Mutating a nanobody against a Staphylothermus PaREP1 family protein

The starting design is a 113-residue nanobody (VHH), numbered sequentially along its chain: QVQLQESGGGLVQPGGSLRLSCAASGTIDDRLLMGWYRQAPGKERELVASIVSDRSPKYAESVEGRFTISRDNVKNTLYLQMNSLKPEDTAMYYCRDYVTKSWGQGTQVTVSS

It sits on a mostly helical face of the target, a PaREP1 family protein from Staphylothermus, or possibly one domain of it: MPKIIKNIDKIIHHLRLALGKMEVARNAYKKHKQTRGLDMLTIVSALHGIPINHAILAEIYISSSNKEIDKSIKLLSKLEKNLLKNNQALHARYRKDLLELMNLMQLARNTSSIEEKYEIISRTISELSEFRNALEKYNI

Co-folded model of the target and the binder:
Amino acid sequence: MPKIIKNIDKIIHHLRLALGKMEVARNAYKKHKQTRGLDMLTIVSALHGIPINHAILAEIYISSSNKEIDKSIKLLSKLEKNLLKNNQALHARYRKDLLELMNLMQLARNTSSIEEKYEIISRTISELSEFRNALEKYNI
Amino acid sequence: QVQLQESGGGLVQPGGSLRLSCAASGTIDDRLLMGWYRQAPGKERELVASIVSDRSPKYAESVEGRFTISRDNVKNTLYLQMNSLKPEDTAMYYCRDYVTKSWGQGTQVTVSS
Repeated sequence: MPKIIKNIDKIIHHLRLALGKMEVARNAYKKHKQTRGLDMLTIVSALHGIPINHAILAEIYISSSNKEIDKSIKLLSKLEKNLLKNNQALHARYRKDLLELMNLMQLARNTSSIEEKYEIISRTISELSEFRNALEKYNI
Repeated sequence: QVQLQESGGGLVQPGGSLRLSCAASGTIDDRLLMGWYRQAPGKERELVASIVSDRSPKYAESVEGRFTISRDNVKNTLYLQMNSLKPEDTAMYYCRDYVTKSWGQGTQVTVSS
């Protein structure tokens, strides 16, 4: 597999982890609202002296999702630097696409709404997958 | 610092069509990610469609095949073409710019015989 494709797949992997963590956060927040904080997680945690409820659980998973997004940003930056160094023509051809992907990842990182953050991560994965497919079709 | 103004709503019969517009004013941005939301009385605001740049549209299942989101980067305007309208499409429709975190004031769409 070409090195560029392998690096893109690694970025997609971290974004899919980020998306999964946001799905858990969404469900935990939904559970918190439905039970008004009176659920088994809250009760068991209180009995063990650990004050965790589904709202706190949601925040933990949001933080974890942000760490995966940060890894994706770092990997994309490294991919761009490698293209600039090793294939300036390919970088010039896809410079706008790379900028848009970076901007989407940063937007996801800086969005606090669970639903909007989920949507932005999902759209970033879709755009990155299309970029990957375009590169594959041109045998690079 | 982008202000969004929706227009094109109205009253239509079932099966009819409407085209919503969302004009952006103020400081120019690239409008990286924009969307249309709707809110029916007594319901939560829900995403209807979104678009990255001027491509890659995505739709809620309930509107797929009937609605088309598009944008004109020259006019800085986002569009929602709504065809085959149903009474359940009745709602206030809102434009969202995810980058500036801006909402429009909304435009009412009413589908009634």

All structures and binding effects here are computed rather than measured, and may be mistaken.

In CDR1, the binder's L32 lies against target N103, L104 and L107, and its L33 against L107 and I120. CDR2 meets charged residues. Binder S50, S53 and S56 hydrogen-bond to target E119, E100 and E127 respectively, R55 forms salt bridges with D97 and E100, and K58 forms one with E119. In CDR3, R96 pairs with target E116, and Y98 rests on E116 and I120. This design is the first baseline, and mutations always refer to the binder.

Design 1. Here K101->G is predicted to lower binding sharply. K101, in CDR3, only grazes target L107, N110 and T111, yet with glycine the binder has no reliable placement. Such light contacts do not explain the loss, though glycine may make the loop too flexible. K101 stays.

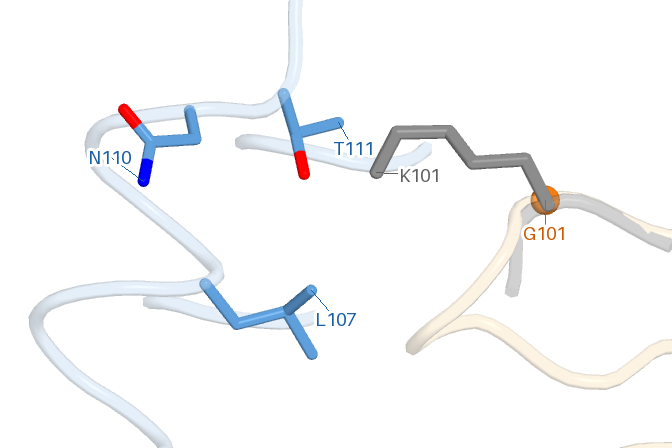
K101->G beside target L107, N110 and T111, with the old side chain gray, the new one orange and target residues blue. Here and below, any dashes link polar atoms that lie close in one sampled model; a bond that most other predictions lack is treated as absent in the text.

Design 2. If R55->P/S56->D/K58->R is engineered into this binder, the target is expected to find it a far looser partner. No dependable pose emerges. Proline cannot keep R55's salt bridges to target D97 and E100, and aspartate puts a negative charge where S56 bonded to target E127. K58->R preserves the charge near target E119. The shift toward an acidic CDR2 plausibly hurts, but the three effects cannot be separated. The baseline stands.

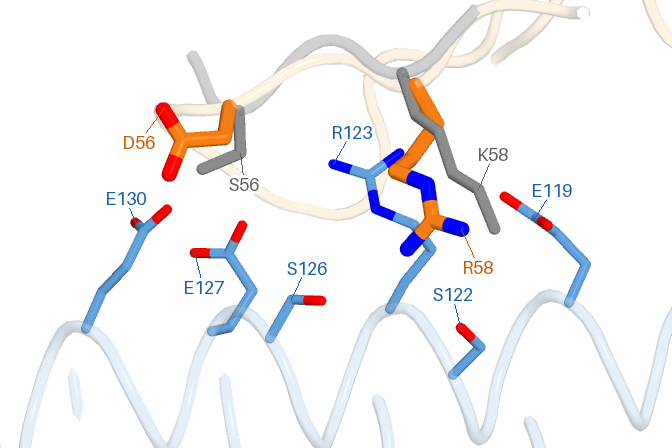
K58->R and S56->D near target E119, R123 and E127.

Design 3. With S53->T, the binder is expected to bind about as tightly. Serine hydrogen-bonds to target E100, whereas threonine, larger by a methyl group, simply leans against it. The trade appears roughly even in this setting, and S53 is kept.

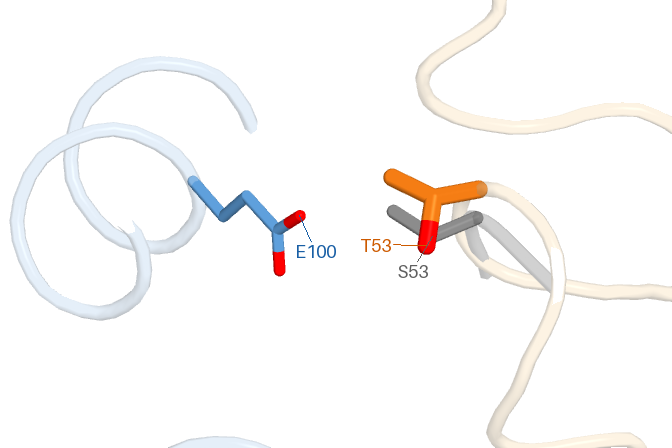
S53->T next to target E100.

Design 4. Here D30->E/S50->Y/V99->A greatly weakens predicted binding, leaving the binder's position uncertain. D30 in CDR1 and V99 in CDR3 only brush target N103 and L107, respectively. S50->Y replaces a small hydrogen-bonding partner of target E119 with a bulky ring. Crowding there is a reasonable suspect, though it is not tested alone. All three are dropped.

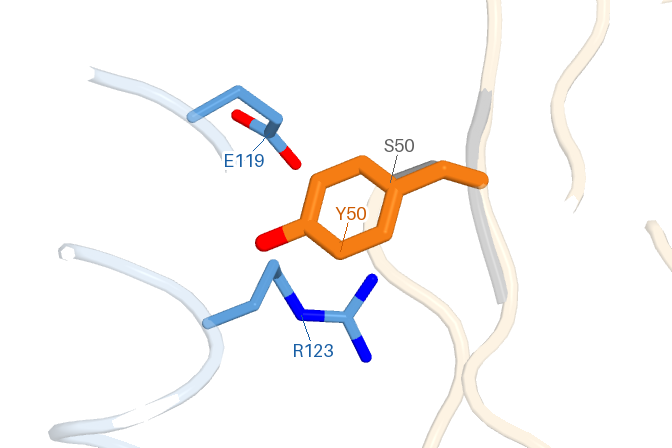
S50->Y near target E119 and R123.

Design 5. If S56->R/P57->T/Y98->F is built in, the modelled target finds the binder a tighter partner. R56 keeps the backbone hydrogen bond that S56 makes to target R123, and now lies along target E127 and forms a salt bridge with it. T57, like the proline, scarcely reaches R123. F98 covers target E116 and I120 as tyrosine did, so the hydroxyl seems dispensable.

Elsewhere, binder V99 settles against target L107 and K101 gains a hydrogen bond to T111, while V52 loses contact with E127 and K58 loses its bridge to E119. A long cation suits this acidic patch, but the credit belongs to the set, which becomes the baseline.

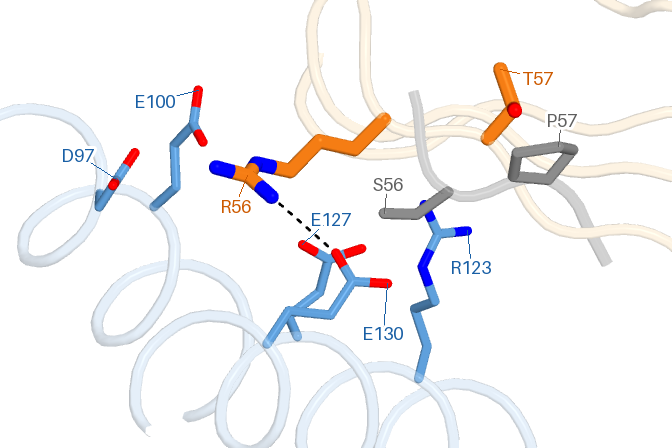
S56->R and P57->T among target D97, E100, R123, E127 and E130.

Design 6. With L33->V/S50->L/R56->Y, the binder is expected to bind far less tightly. It has no well-defined pose. Valine shortens the side chain that reaches target L107, leucine lacks the hydroxyl of S50, which in this baseline bonds to target R123, and tyrosine gives up the salt bridge to E127. Any of these could matter, and none is kept.

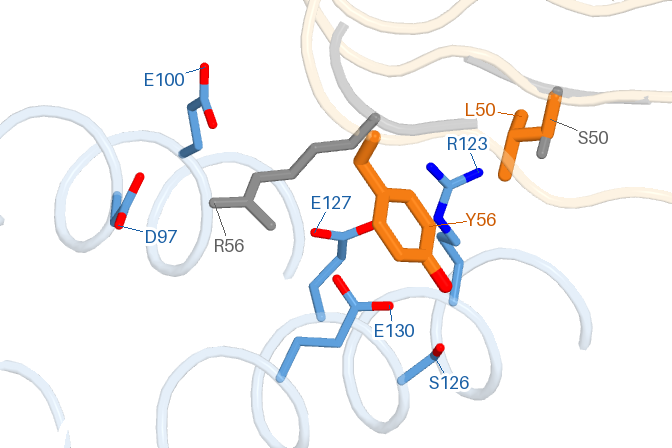
R56->Y and S50->L near target E100, R123 and E127.

Design 7. Here I51->R/R56->Y/F98->L brings a steep predicted drop, with no trustworthy complex. I51 in CDR2 is at the fringe of target R123, so arginine may bring like charges together or disturb the nanobody's own packing. Position 56 again loses its charge opposite E127, and leucine offers target E116 and I120 less surface than phenylalanine. The baseline is unchanged.

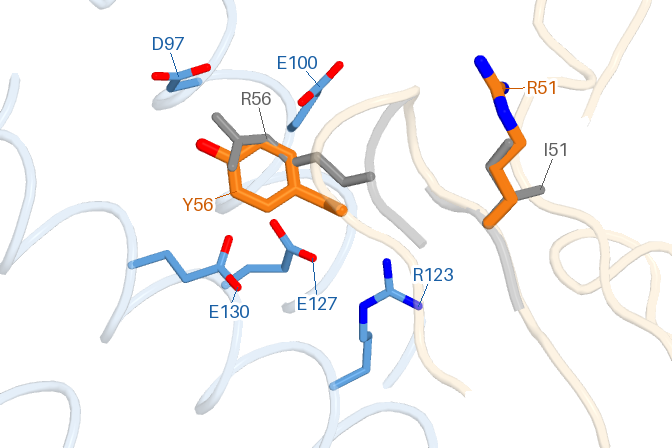
R56->Y and I51->R near target R123, E127 and E130.

Design 8. If K58->F/R96->A/F98->L is introduced, the target is predicted to find the binder a much looser partner. Its placement is unresolved. Alanine removes the salt bridge to target E116 just as the neighboring ring over E116 and I120 is lost, which may undo CDR3's grip. Phenylalanine also replaces the flexible lysine lying against target R123. The set is discarded.

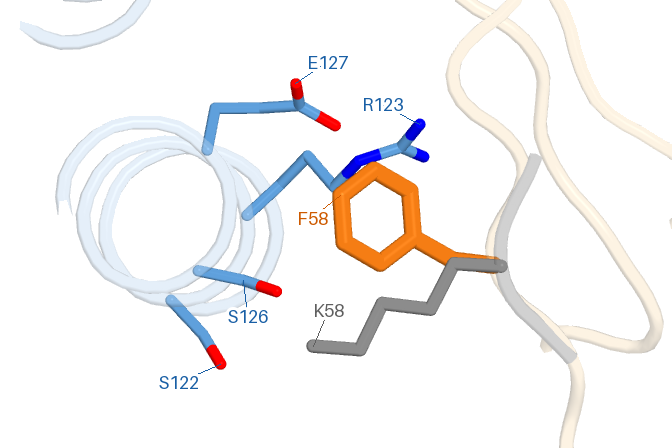
K58->F beside target S122, R123, S126 and E127.

Design 9. With S50->N/I51->A/R56->P, binding is expected to be much weaker, and no convincing pose is found. All three CDR2 positions adjoin target R123. Asparagine can hydrogen-bond but is larger than serine, and alanine removes most of I51's bulk. Proline cannot pair with target E127, and its constrained backbone could disrupt the bond to R123. The baseline holds.

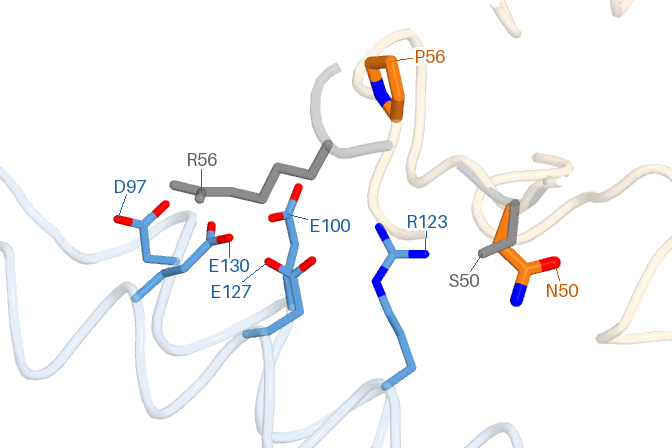
R56->P and S50->N near target E100, R123 and E127.

Design 10. Here L32->H/L33->F/K58->V cuts predicted binding heavily, and the binder's orientation is left in doubt. The two leucines cover target N103, L104 and L107 between them. Rigid rings, one of them polar, may fit this largely hydrophobic patch poorly. Valine also shortens the side chain resting on target R123. None is carried forward.

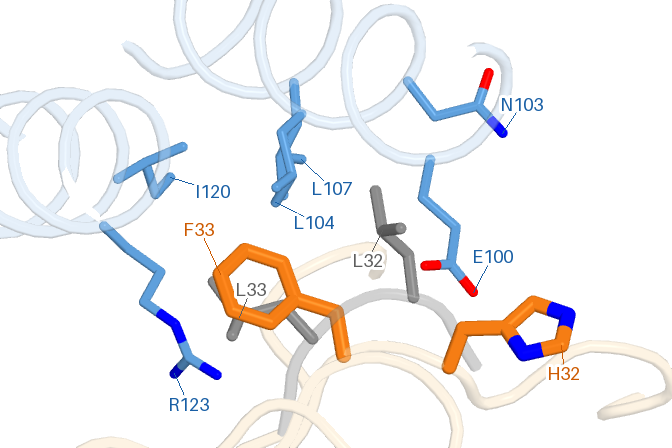
L33->F and L32->H facing target N103, L104, L107 and I120.

Design 11. If L33->K alone is engineered in, the target is expected to find the binder a far looser partner. Leucine touches target L107, while the lysine variant has no credible placement. A likely reason is the cost of burying a charge between a hydrophobic patch and the positive target R123. L33 stays.

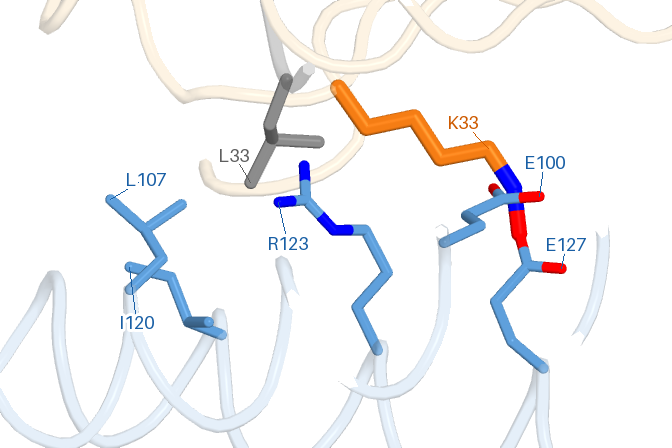
L33->K among target E100, L107, I120, R123 and E127.

Design 12. With L32->G/S50->P/T57->L, the binder is expected to bind much less tightly, without a settled pose. Glycine strips away the side chain covering target N103, L104 and L107, and proline removes S50's hydroxyl from target R123. Both seem likelier causes than the change at T57, which hardly meets R123. The baseline remains.

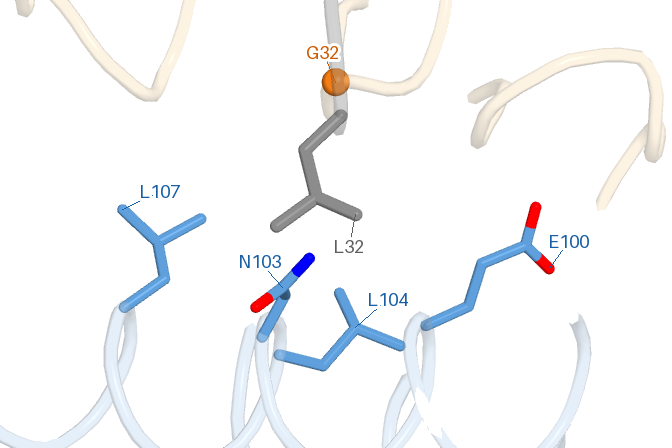
L32->G opposite target N103, L104 and L107.

Design 13. Here R96->K raises predicted binding. Lysine keeps the salt bridge to target E116 and also nestles against that residue. Binder K58 gains contact with target S126, while L33 leaves L107. As the only mutation, R96->K earns the credit, perhaps because its slimmer tip fits more closely while supplying the same charge. This is the new baseline.

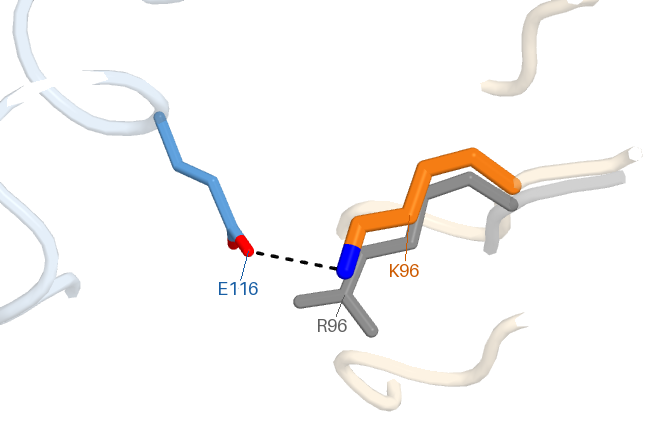
R96->K next to target E116.

Design 14. If L33->I/S53->T/K58->G is added, the modelled target finds the binder a much looser partner. No reliable complex results. L33 now touches target L104, and isoleucine branches closer to the backbone. Glycine erases K58's contacts with target R123 and S126, including a hydrogen bond to S126. S53->T, at target E100, made little difference in design 3, so suspicion falls mainly on the other two. All are dropped.

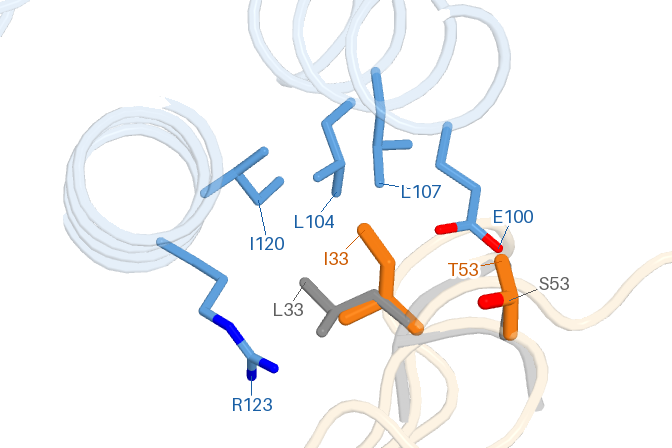
L33->I and S53->T near target E100, L104 and L107.

Design 15. With L33->M/V52->L/D54->S, the binder is expected to bind more tightly. Position 33 trades contact with target L104 for contact with R123, and flexible, uncharged methionine may follow the arginine's stem well. L52 keeps valine's contacts with target E100, L104 and R123 and extends to E127. D54 only grazes the target's K96, whereas S54 hydrogen-bonds to target E100 through both backbone and side chain.

Binder R56 gains a salt bridge to E100, while losing one to target E130 and its close packing against E127. Removing a negative charge near E100 plausibly helps, though no mutation is isolated. All three enter the baseline.

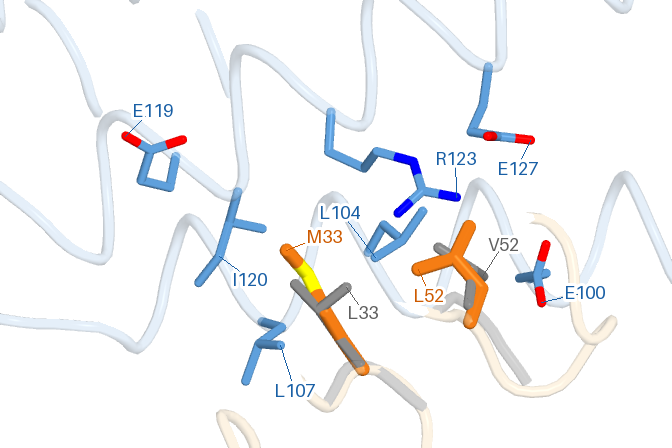
V52->L and L33->M among target E100, L104, R123 and E127.

Design 16. Here D30->E/S53->R/F98->M lowers predicted binding. Position 30 makes no lasting contact with either side chain, and methionine touches target I120 as phenylalanine did. S53 makes backbone and side-chain hydrogen bonds to target E100, but arginine only skims E100 and N103. Binder R56 loses its salt bridges to target D97 and E100 and lies against E127 and E130, while framework Y37 gains a hydrogen bond to E119. A large residue at 53 may unsettle the network around E100 despite its complementary charge. The set is not kept.

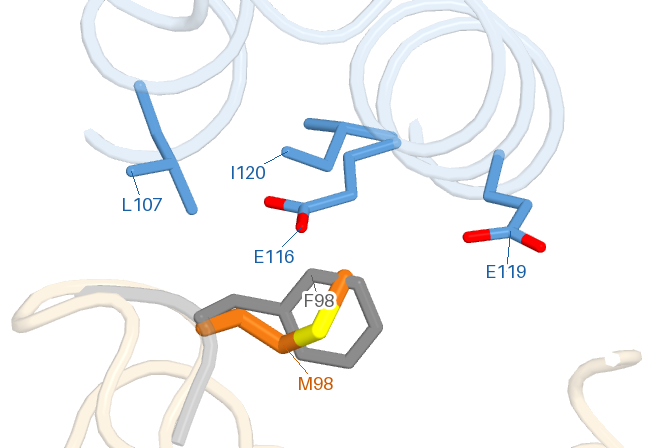
F98->M near target L107, E116, E119 and I120.

The best overall is design 15, which carries L33->M/V52->L/D54->S/S56->R/P57->T/R96->K/Y98->F. It is predicted to bind far better than the start, with a confidently modelled interface.

Final sequence: QVQLQESGGGLVQPGGSLRLSCAASGTIDDRLMMGWYRQAPGKERELVASILSSRRTKYAESVEGRFTISRDNVKNTLYLQMNSLKPEDTAMYYCKDFVTKSWGQGTQVTVSS

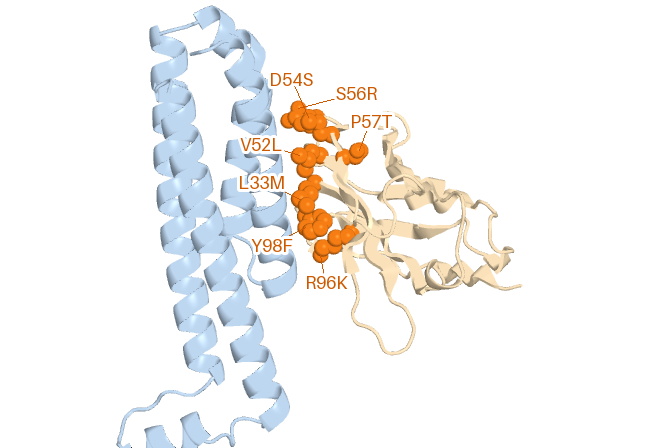
The final complex, with the target pale blue, the binder pale orange and side chains that differ from the start as orange spheres.

On this target, the predictions favor a CDR2 that answers the acidic patch with small hydroxyl groups at 53 and 54 for E100, and an arginine at 56 for D97, E100 and E127. Target R123 is surrounded by binder S50, M33, L52, K58 and the backbone of R56. Nonpolar side chains cover the hydrophobic stretch: L32 on L104 and L107, V99 on L107, and F98 on I120. CDR3 also supplies a lysine at 96 for E116 and one at 101 for T111.

The clearest things to avoid, each tested alone, are lysine at 33 and glycine at 101. Evidence from combined mutations also argues, less firmly, against replacing L32, S50 or K58, placing an acid, tyrosine or proline at 56, putting arginine at 53, and losing the charge at 96 or the ring at 98.